Substitutions in a Minibinder Against an ArsR Family Regulator

The target was a DNA-binding transcriptional ArsR family regulator.

Target sequence: MGHGVEGRDRPSGRLDSDAAEHVATTLQALATPSRLLILTELRQGPRAVNDLADAIGLEQSAVSHQLRLLRNLGLVVGTRAGRSITYSLYDDHVAQLLDEAIYHSEHLRLGLVDRPRTAG

Starting binder sequence: SEEAMRQRLAQIAAGAIRQPVAFIEEQLAAGKSSPRHREILYHFIYFFSRILAEFGTREQRREILEELRAFAASDPDFLPYFEAIERLFRAAD

Backbone model:
């Protein structure tokens, strides 16, 4: 009969100071459009710099610069594949963050497709 | 403090909304826009709007909504996202 709310007094969504700082830092790192596009491409699979640059429509040097910053922030990892480096998302947590942002927007887009057709 | 962190998150969210808007406008003006890339960025604008709804002040939400209304007028593909954000912010008020 454990219906007491004593052990459930803590509101969900609250963060301790260190966790909140990490979340804020991560969100700030994601505020750059080029980084968002790079990460979204890497969500689809590992990519070399030239493939990323082509997919996003940016210069290879600009993409390389952003990849170095993203690697330093712990969001991507580079792996040797022959004479090139293939980049991928650092781990499943980064992938889950991207999925949550995209999935919520995908549900929104699907809802927009299902909007009533009562044009006036 | 919790209040300071909430305001920091709100400020980050507001910037994270504005940067993709400016990027899309620049790409459209240059004739370099990709519909797929715009849609990805619309998703993130909505994502950060959820953060602003949670942590922002009424004034911050009002200011952003006015900016997004202007953007939707210039980029009709954004209109459904704007309408969803408008409902989101109204519920937060």
């Amino acid at each position: 009969m454990g219906h007491g709310v004593e052990g459930r007094d803590r509101p969900s969504g609250r963060l301790d100071s260190d966790a909140a700082e990490h979340v804020a830092t991560t969100l700030q790192a994601l505020a750059t459009p080029s980084r968002l596009l790079i990460l979204t491409e890497l969500r689809q699979g590992p990519r070399a710099v030239n493939d990323l640059a082509d997919a996003i429509g940016l210069e290879q040097s600009a993409v390389s610069h952003q990849l170095r910053l993203l690697r330093n922030l712990g969001l991507v990892v580079g792996t040797r594949a022959g004479r090139s480096i293939t980049y991928s998302l650092y781990d499943d947590h980064v992938a889950q963050l991207l999925d949550e942002a995209i999935y919520h927007s995908e549900h929104l887009r699907l809802g927009l497709v299902d909007r009533p057709r009562t044009a006036g | 403090s919790e209040e300071a962190m909430r305001q920091r998150l709100a400020q980050i969210a507001a910037g994270a909304i504005r940067q993709p808007v400016a990027f899309i406008e620049e790409q459209l003006a240059a004739g370099k826009s990709s519909p797929r890339h715009r849609e990805i960025l619309y998703h993130f604008i909505y994502f950060f709007s959820r953060i602003l709804a949670e942590f922002g002040t009424r004034e911050q939400r009002r200011e952003i909504l006015e900016e997004l209304r202007a953007f939707a007028a210039s980029d009709p593909d954004f209109l459904p996202y704007f309408e969803a954000i408008e409902r989101l912010f109204r519920a937060a008020d």

Every structure and outcome below reflects how a structure prediction model saw the interface, and none was measured in a laboratory.

The first step was P20H, in helix 1 of the binder, where Pro20 rested against target Pro33. The variant came out ahead in the prediction and became the template, the design on which further substitutions were made until another surpassed it. His20 kept the contact and also reached target Ala31 and Leu36, although binder Glu2 lost its salt bridge to target Arg14. Either the wider contact or the removal of a proline, which strains a helix, could have helped.

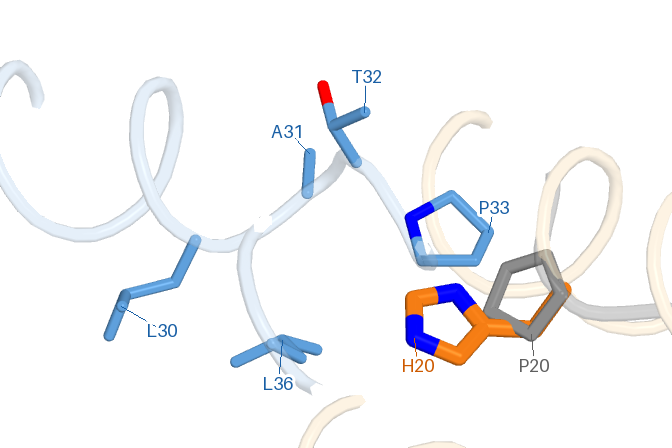
P20H, with the old side chain in gray, the new one in orange, and target residues including Ala31, Pro33 and Leu36 in blue. In every panel, a dashed line is a polar contact in that particular model; the description keeps to bonds found in a majority of the models.

Y81F removed the hydroxyl from binder Tyr81, a helix 4 residue lying against target Arg109. The prediction was essentially unchanged, and the template kept tyrosine. Phe81 made the same contact, suggesting that the ring sufficed.

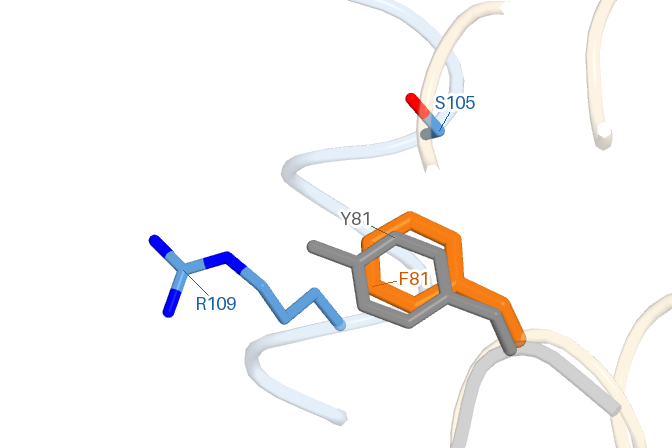
Y81F beside target Ser105 and Arg109.

F55Y added a hydroxyl to binder Phe55 in helix 2, which had no consistent contact with the target. The substitution was computed to be neutral and was set aside. Tyr55 found no steady partner either.

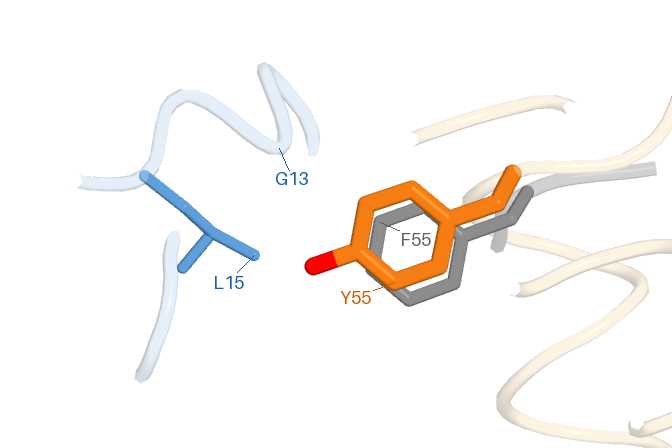
F55Y with target Gly13 and Leu15.

F47V replaced a ring in binder helix 2 that touched target Leu27, Leu97 and Ala101. This variant came out behind in the prediction. Val47 only grazed Ala101, the binder shifted on the target, and binder Arg50 lost contact with target His104. Valine is hydrophobic too, but was probably too short to span these nonpolar residues.

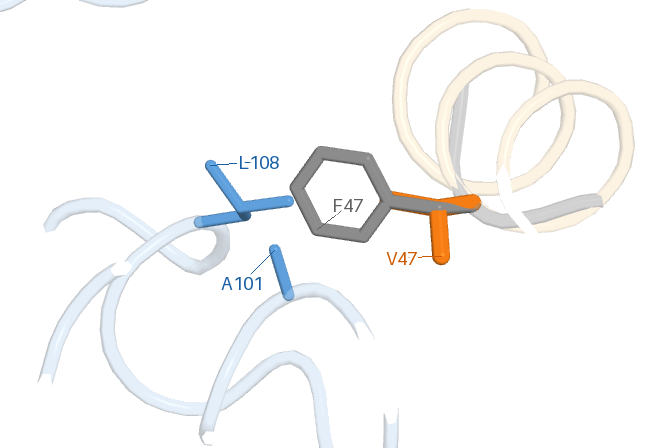
F47V near target Ala101 and Leu108, with the old binder superimposed on the new pose.

H37Q altered binder His37 in helix 2, which lay against target Leu37 and Ile56 and hydrogen-bonded to the backbone of target Ala55. It came out about level with the template and was not kept. Gln37 preserved both packing contacts and bonded to the Ile56 backbone instead, so an amide apparently could stand in for the polar ring.

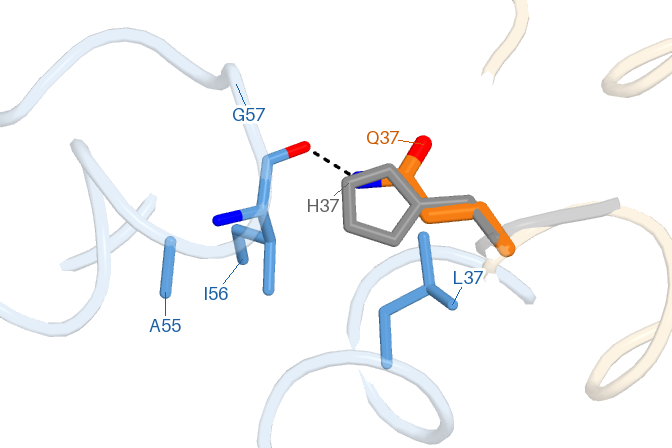
H37Q among target Leu37, Ala55 and Ile56.

One helical turn along, I40L changed the branching of binder Ile40, which touched target Leu37 and Thr40. The computed effect was negligible, and isoleucine stayed. Leu40 retained Thr40 and exchanged Leu37 for target Ile102, plausibly an even trade of hydrophobic partners.

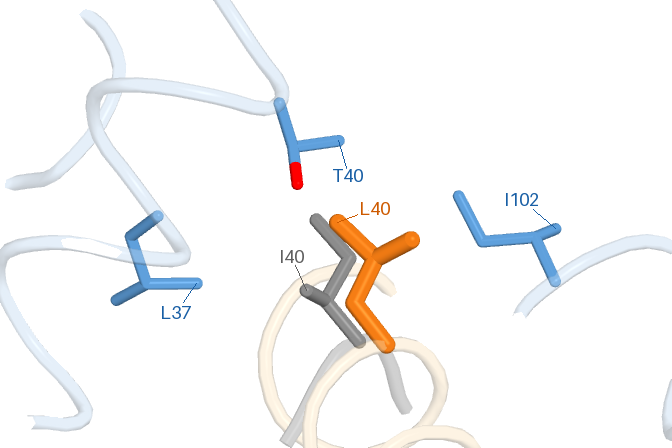
I40L with target Leu37, Thr40 and Ile102.

The next step, F48Y, concerned a ring in binder helix 2 that sat against target Leu30 and Ala31. It was computed to be neutral, leaving the template as it was. Tyr48 kept those contacts, touched target Leu27, and hydrogen-bonded to the backbones of Leu27 and Ala31. The new bonds may only have repaid the cost of taking a hydroxyl out of water.

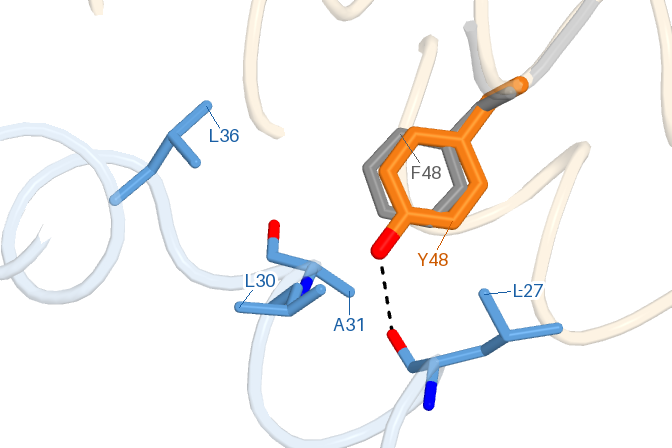
F48Y beside target Leu27, Leu30 and Ala31.

E2D shortened binder Glu2, at the start of helix 1, which still touched target Arg14 in the template. The prediction hardly moved, and glutamate was retained. Asp2 had no lasting target contact, which suggested that the original one contributed little.

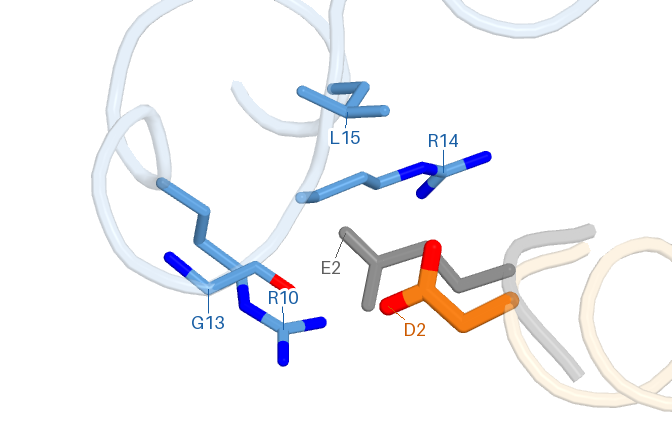
E2D with target Arg10, Gly13 and Arg14.

H20V revisited binder His20, then in contact with target Ala31, Pro33 and Leu36. Valine came out roughly even with histidine, which remained in the template. Val20 touched only Pro33. Binder Gln19 gained a hydrogen bond to the Ala31 backbone, while binder Leu41 lost Pro33 and binder Phe48 lost Ala31. Because valine matched histidine with only the partner that proline had, the earlier gain may have owed more to removing proline than to histidine's reach.

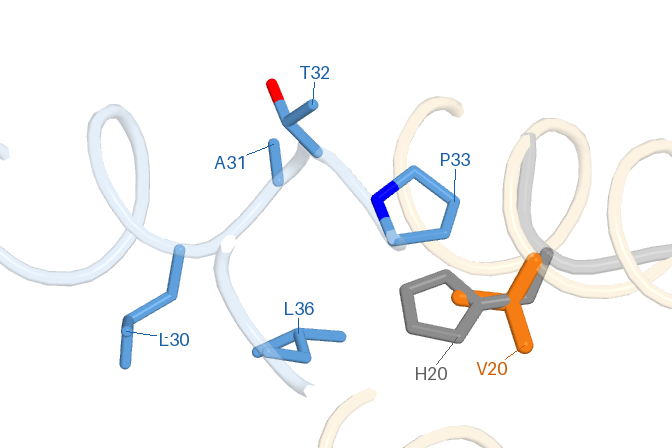
H20V near target Ala31, Pro33 and Leu36.

I12L exchanged binder Ile12 for its isomer at a helix 1 position touching target Ala24, Leu27 and Gln28. The substitution was computed to be unfavorable. Leu12 held on to Ala24 and Gln28 but lost Leu27. With size and hydrophobicity nearly constant, the likely cause was shape, since isoleucine branches closer to the backbone.

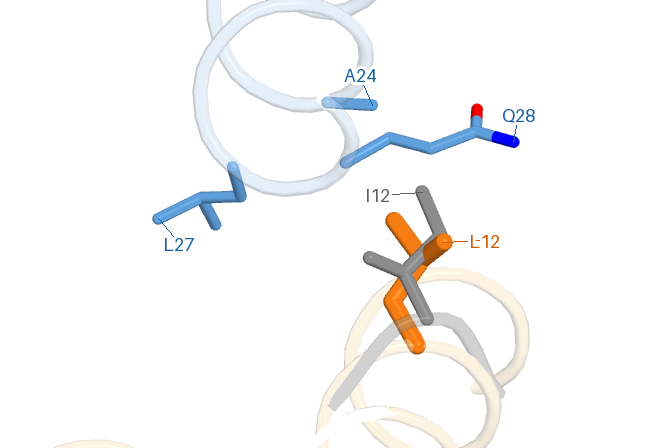
I12L with target Ala24, Leu27 and Gln28.

E2H put a histidine in place of binder Glu2, the acidic neighbor of target Arg14. It made no appreciable difference to the prediction and was not adopted. Like aspartate, His2 had no regular partner, again implying that this end of the helix mattered little.

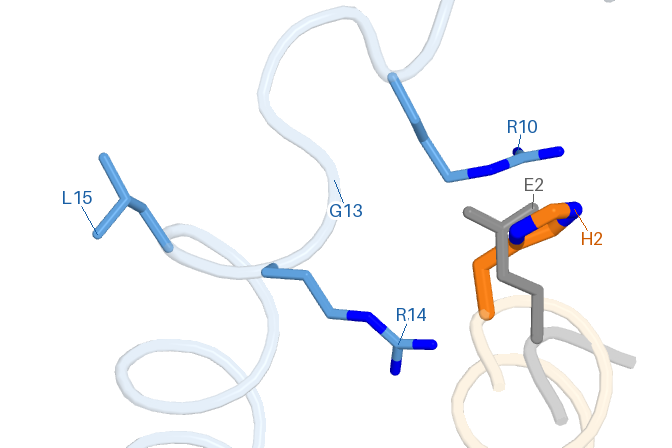
E2H with target Arg10, Gly13 and Arg14.

H43F replaced binder His43 in helix 2, which touched target Ile102 and Ser105 and made a backbone hydrogen bond with Ser105. The variant came out about level, so histidine stayed. The binder nevertheless shifted, with Phe43 meeting target Glu100, Ala101 and His104, and binder Phe44 reaching target Leu97. Binder His37, Phe47 and Arg50 lost their respective links to target Ala55, Ala101 and His104. Gains and losses may have cancelled.

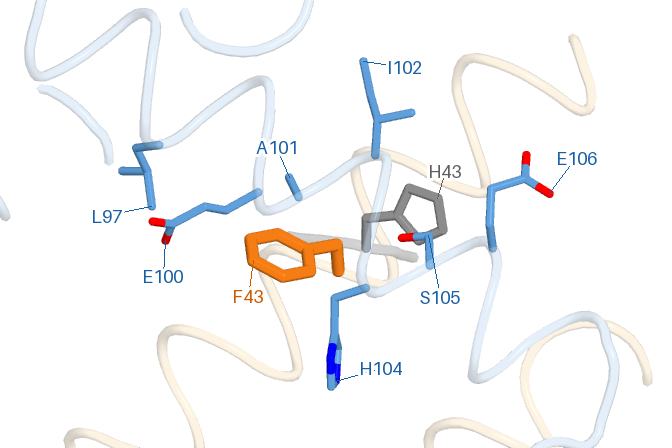
H43F among target Glu100, Ala101, Ile102, His104 and Ser105.

Q19N shortened binder Gln19, which lay against target Pro33 from helix 1. The change was computed to be neutral and was left out. Asn19 kept that contact and added a hydrogen bond to the backbone of target Ala31, perhaps one little better than a bond to water.

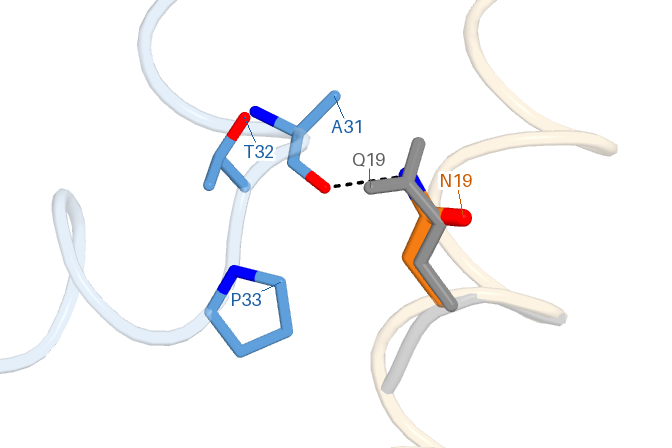
Q19N beside target Ala31, Thr32 and Pro33.

I12Q placed a polar side chain where binder Ile12 met target Ala24, Leu27 and Gln28. It came out behind the template in the prediction. Gln12 touched only Ala24, although binder Leu9 picked up target Val23. Both replacements of Ile12 had now lost Leu27, pointing to a hydrophobic fit against that residue as the probable requirement.

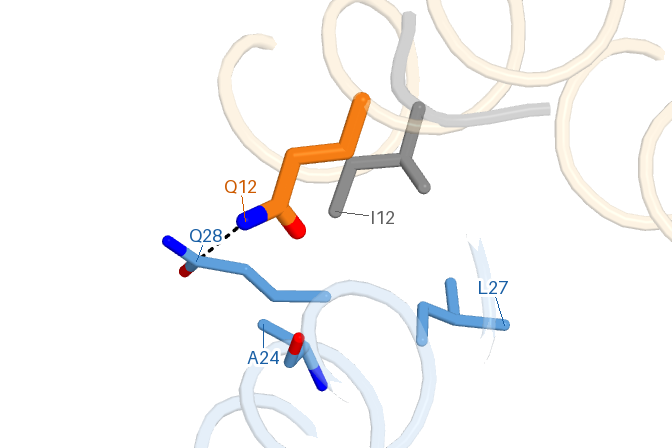
I12Q with target Ala24, Leu27 and Gln28.

Q27R introduced a longer, positively charged side chain at binder Gln27, a helix 1 residue without a steady target contact. The substitution was computed to be favorable and joined P20H in the template. Arg27 hydrogen-bonded to the backbone of target Ile56. That residue ends a helix, where carbonyl groups often lack partners, so a long hydrogen-bond donor probably suited the site.

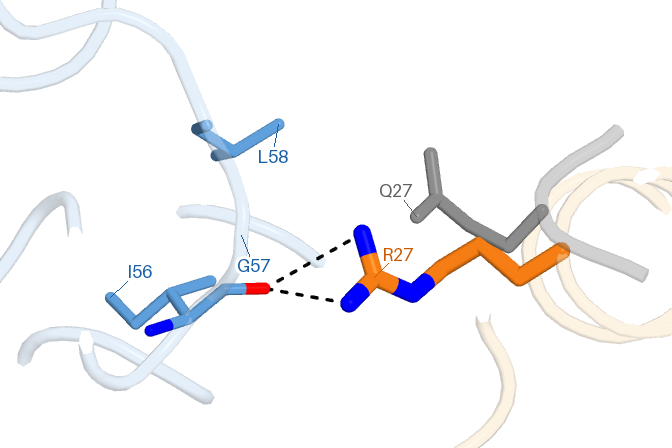
Q27R near target Ile56, Gly57 and Leu58.

H43A removed the ring of binder His43, which in the new template touched target Ile102, Ser105 and Glu106 and hydrogen-bonded to the latter two. The prediction stayed about the same, as did the choice of template. Ala43 merely brushed target Ala101 and Ser105. Binder His20, Phe23 and Phe44 gained target Ala31, Ser34 and Leu98, respectively, while Phe44 lost Ile102 and binder Tyr46 lost Ser105. As with phenylalanine here, the surrounding contacts seemed able to compensate.

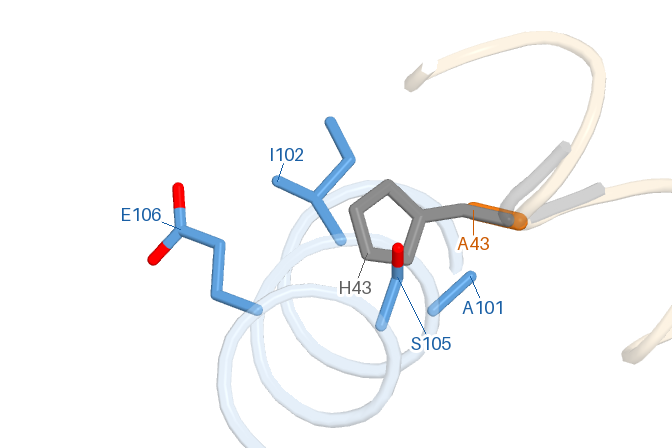
H43A with target Ala101, Ile102, Ser105 and Glu106.

R8I replaced binder Arg8 in helix 1, which formed a salt bridge with target Glu21 and leaned on target Ala24. In the prediction, the variant came out behind. Ile8 made only glancing contact with Ala24. A short, uncharged side chain could not pair with the glutamate, and that loss was the likely cause.

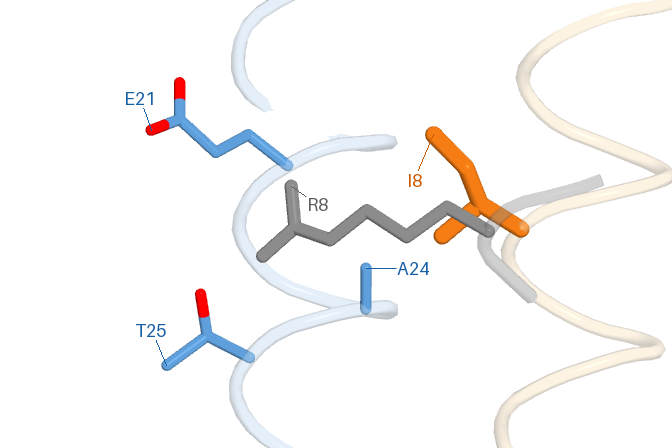
R8I beside target Glu21, Ala24 and Thr25.

A16G deleted the methyl group of binder Ala16, which rested on target Ala31 from helix 1. The result was computed to be neutral, and alanine was kept. Gly16 scarcely reached Ala31, but binder His20 now touched that residue and hydrogen-bonded to its backbone, possibly making up the difference. Binder Ile40 also gained target Leu36, while binder Phe44 lost target Ile102.

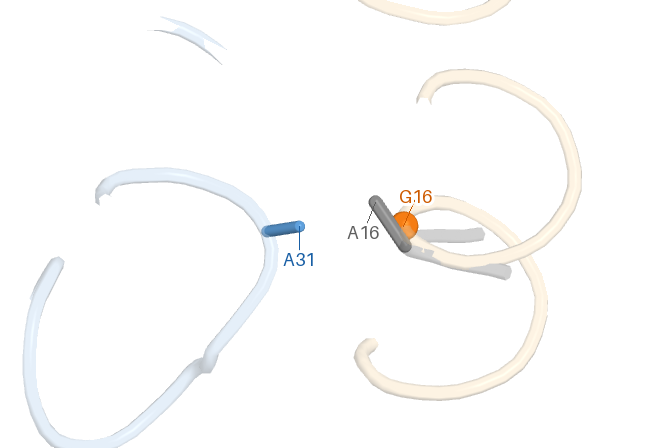
A16G next to target Ala31.

The best design overall carried P20H and Q27R. It came out ahead of the starting binder in the prediction, and its interface was modelled with confidence.

Final binder sequence: SEEAMRQRLAQIAAGAIRQHVAFIEERLAAGKSSPRHREILYHFIYFFSRILAEFGTREQRREILEELRAFAASDPDFLPYFEAIERLFRAAD

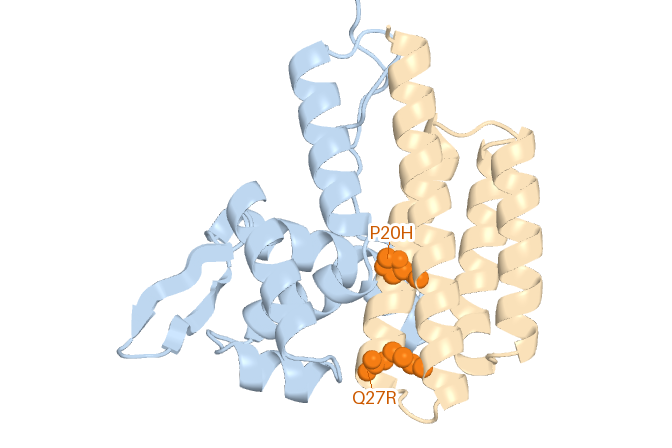
The whole final complex, with the target in pale blue, the binder in pale orange, and binder His20 and Arg27 as orange spheres.

Against this target, the predictions favored well-fitted hydrophobic side chains on binder helices 1 and 2: isoleucine at position 12 against target Leu27, and a large ring at 47 spanning target Leu27 and Ala101. They also favored arginine at 8 to pair with target Glu21, arginine at 27 to reach the backbone of target Ile56, and histidine or valine rather than proline at 20. Binder Phe23, Leu41 and Phe44 added nonpolar contacts but were never varied.

Binder positions 2, 16, 19, 37, 40, 43, 48, 55 and 81 tolerated the substitutions tried, and extra hydrogen bonds at 19 and 48 brought no computed gain. The changes to avoid, according to the predictions, were shrinking binder Phe47, altering the shape or polarity of binder Ile12, and giving up the salt bridge of binder Arg8.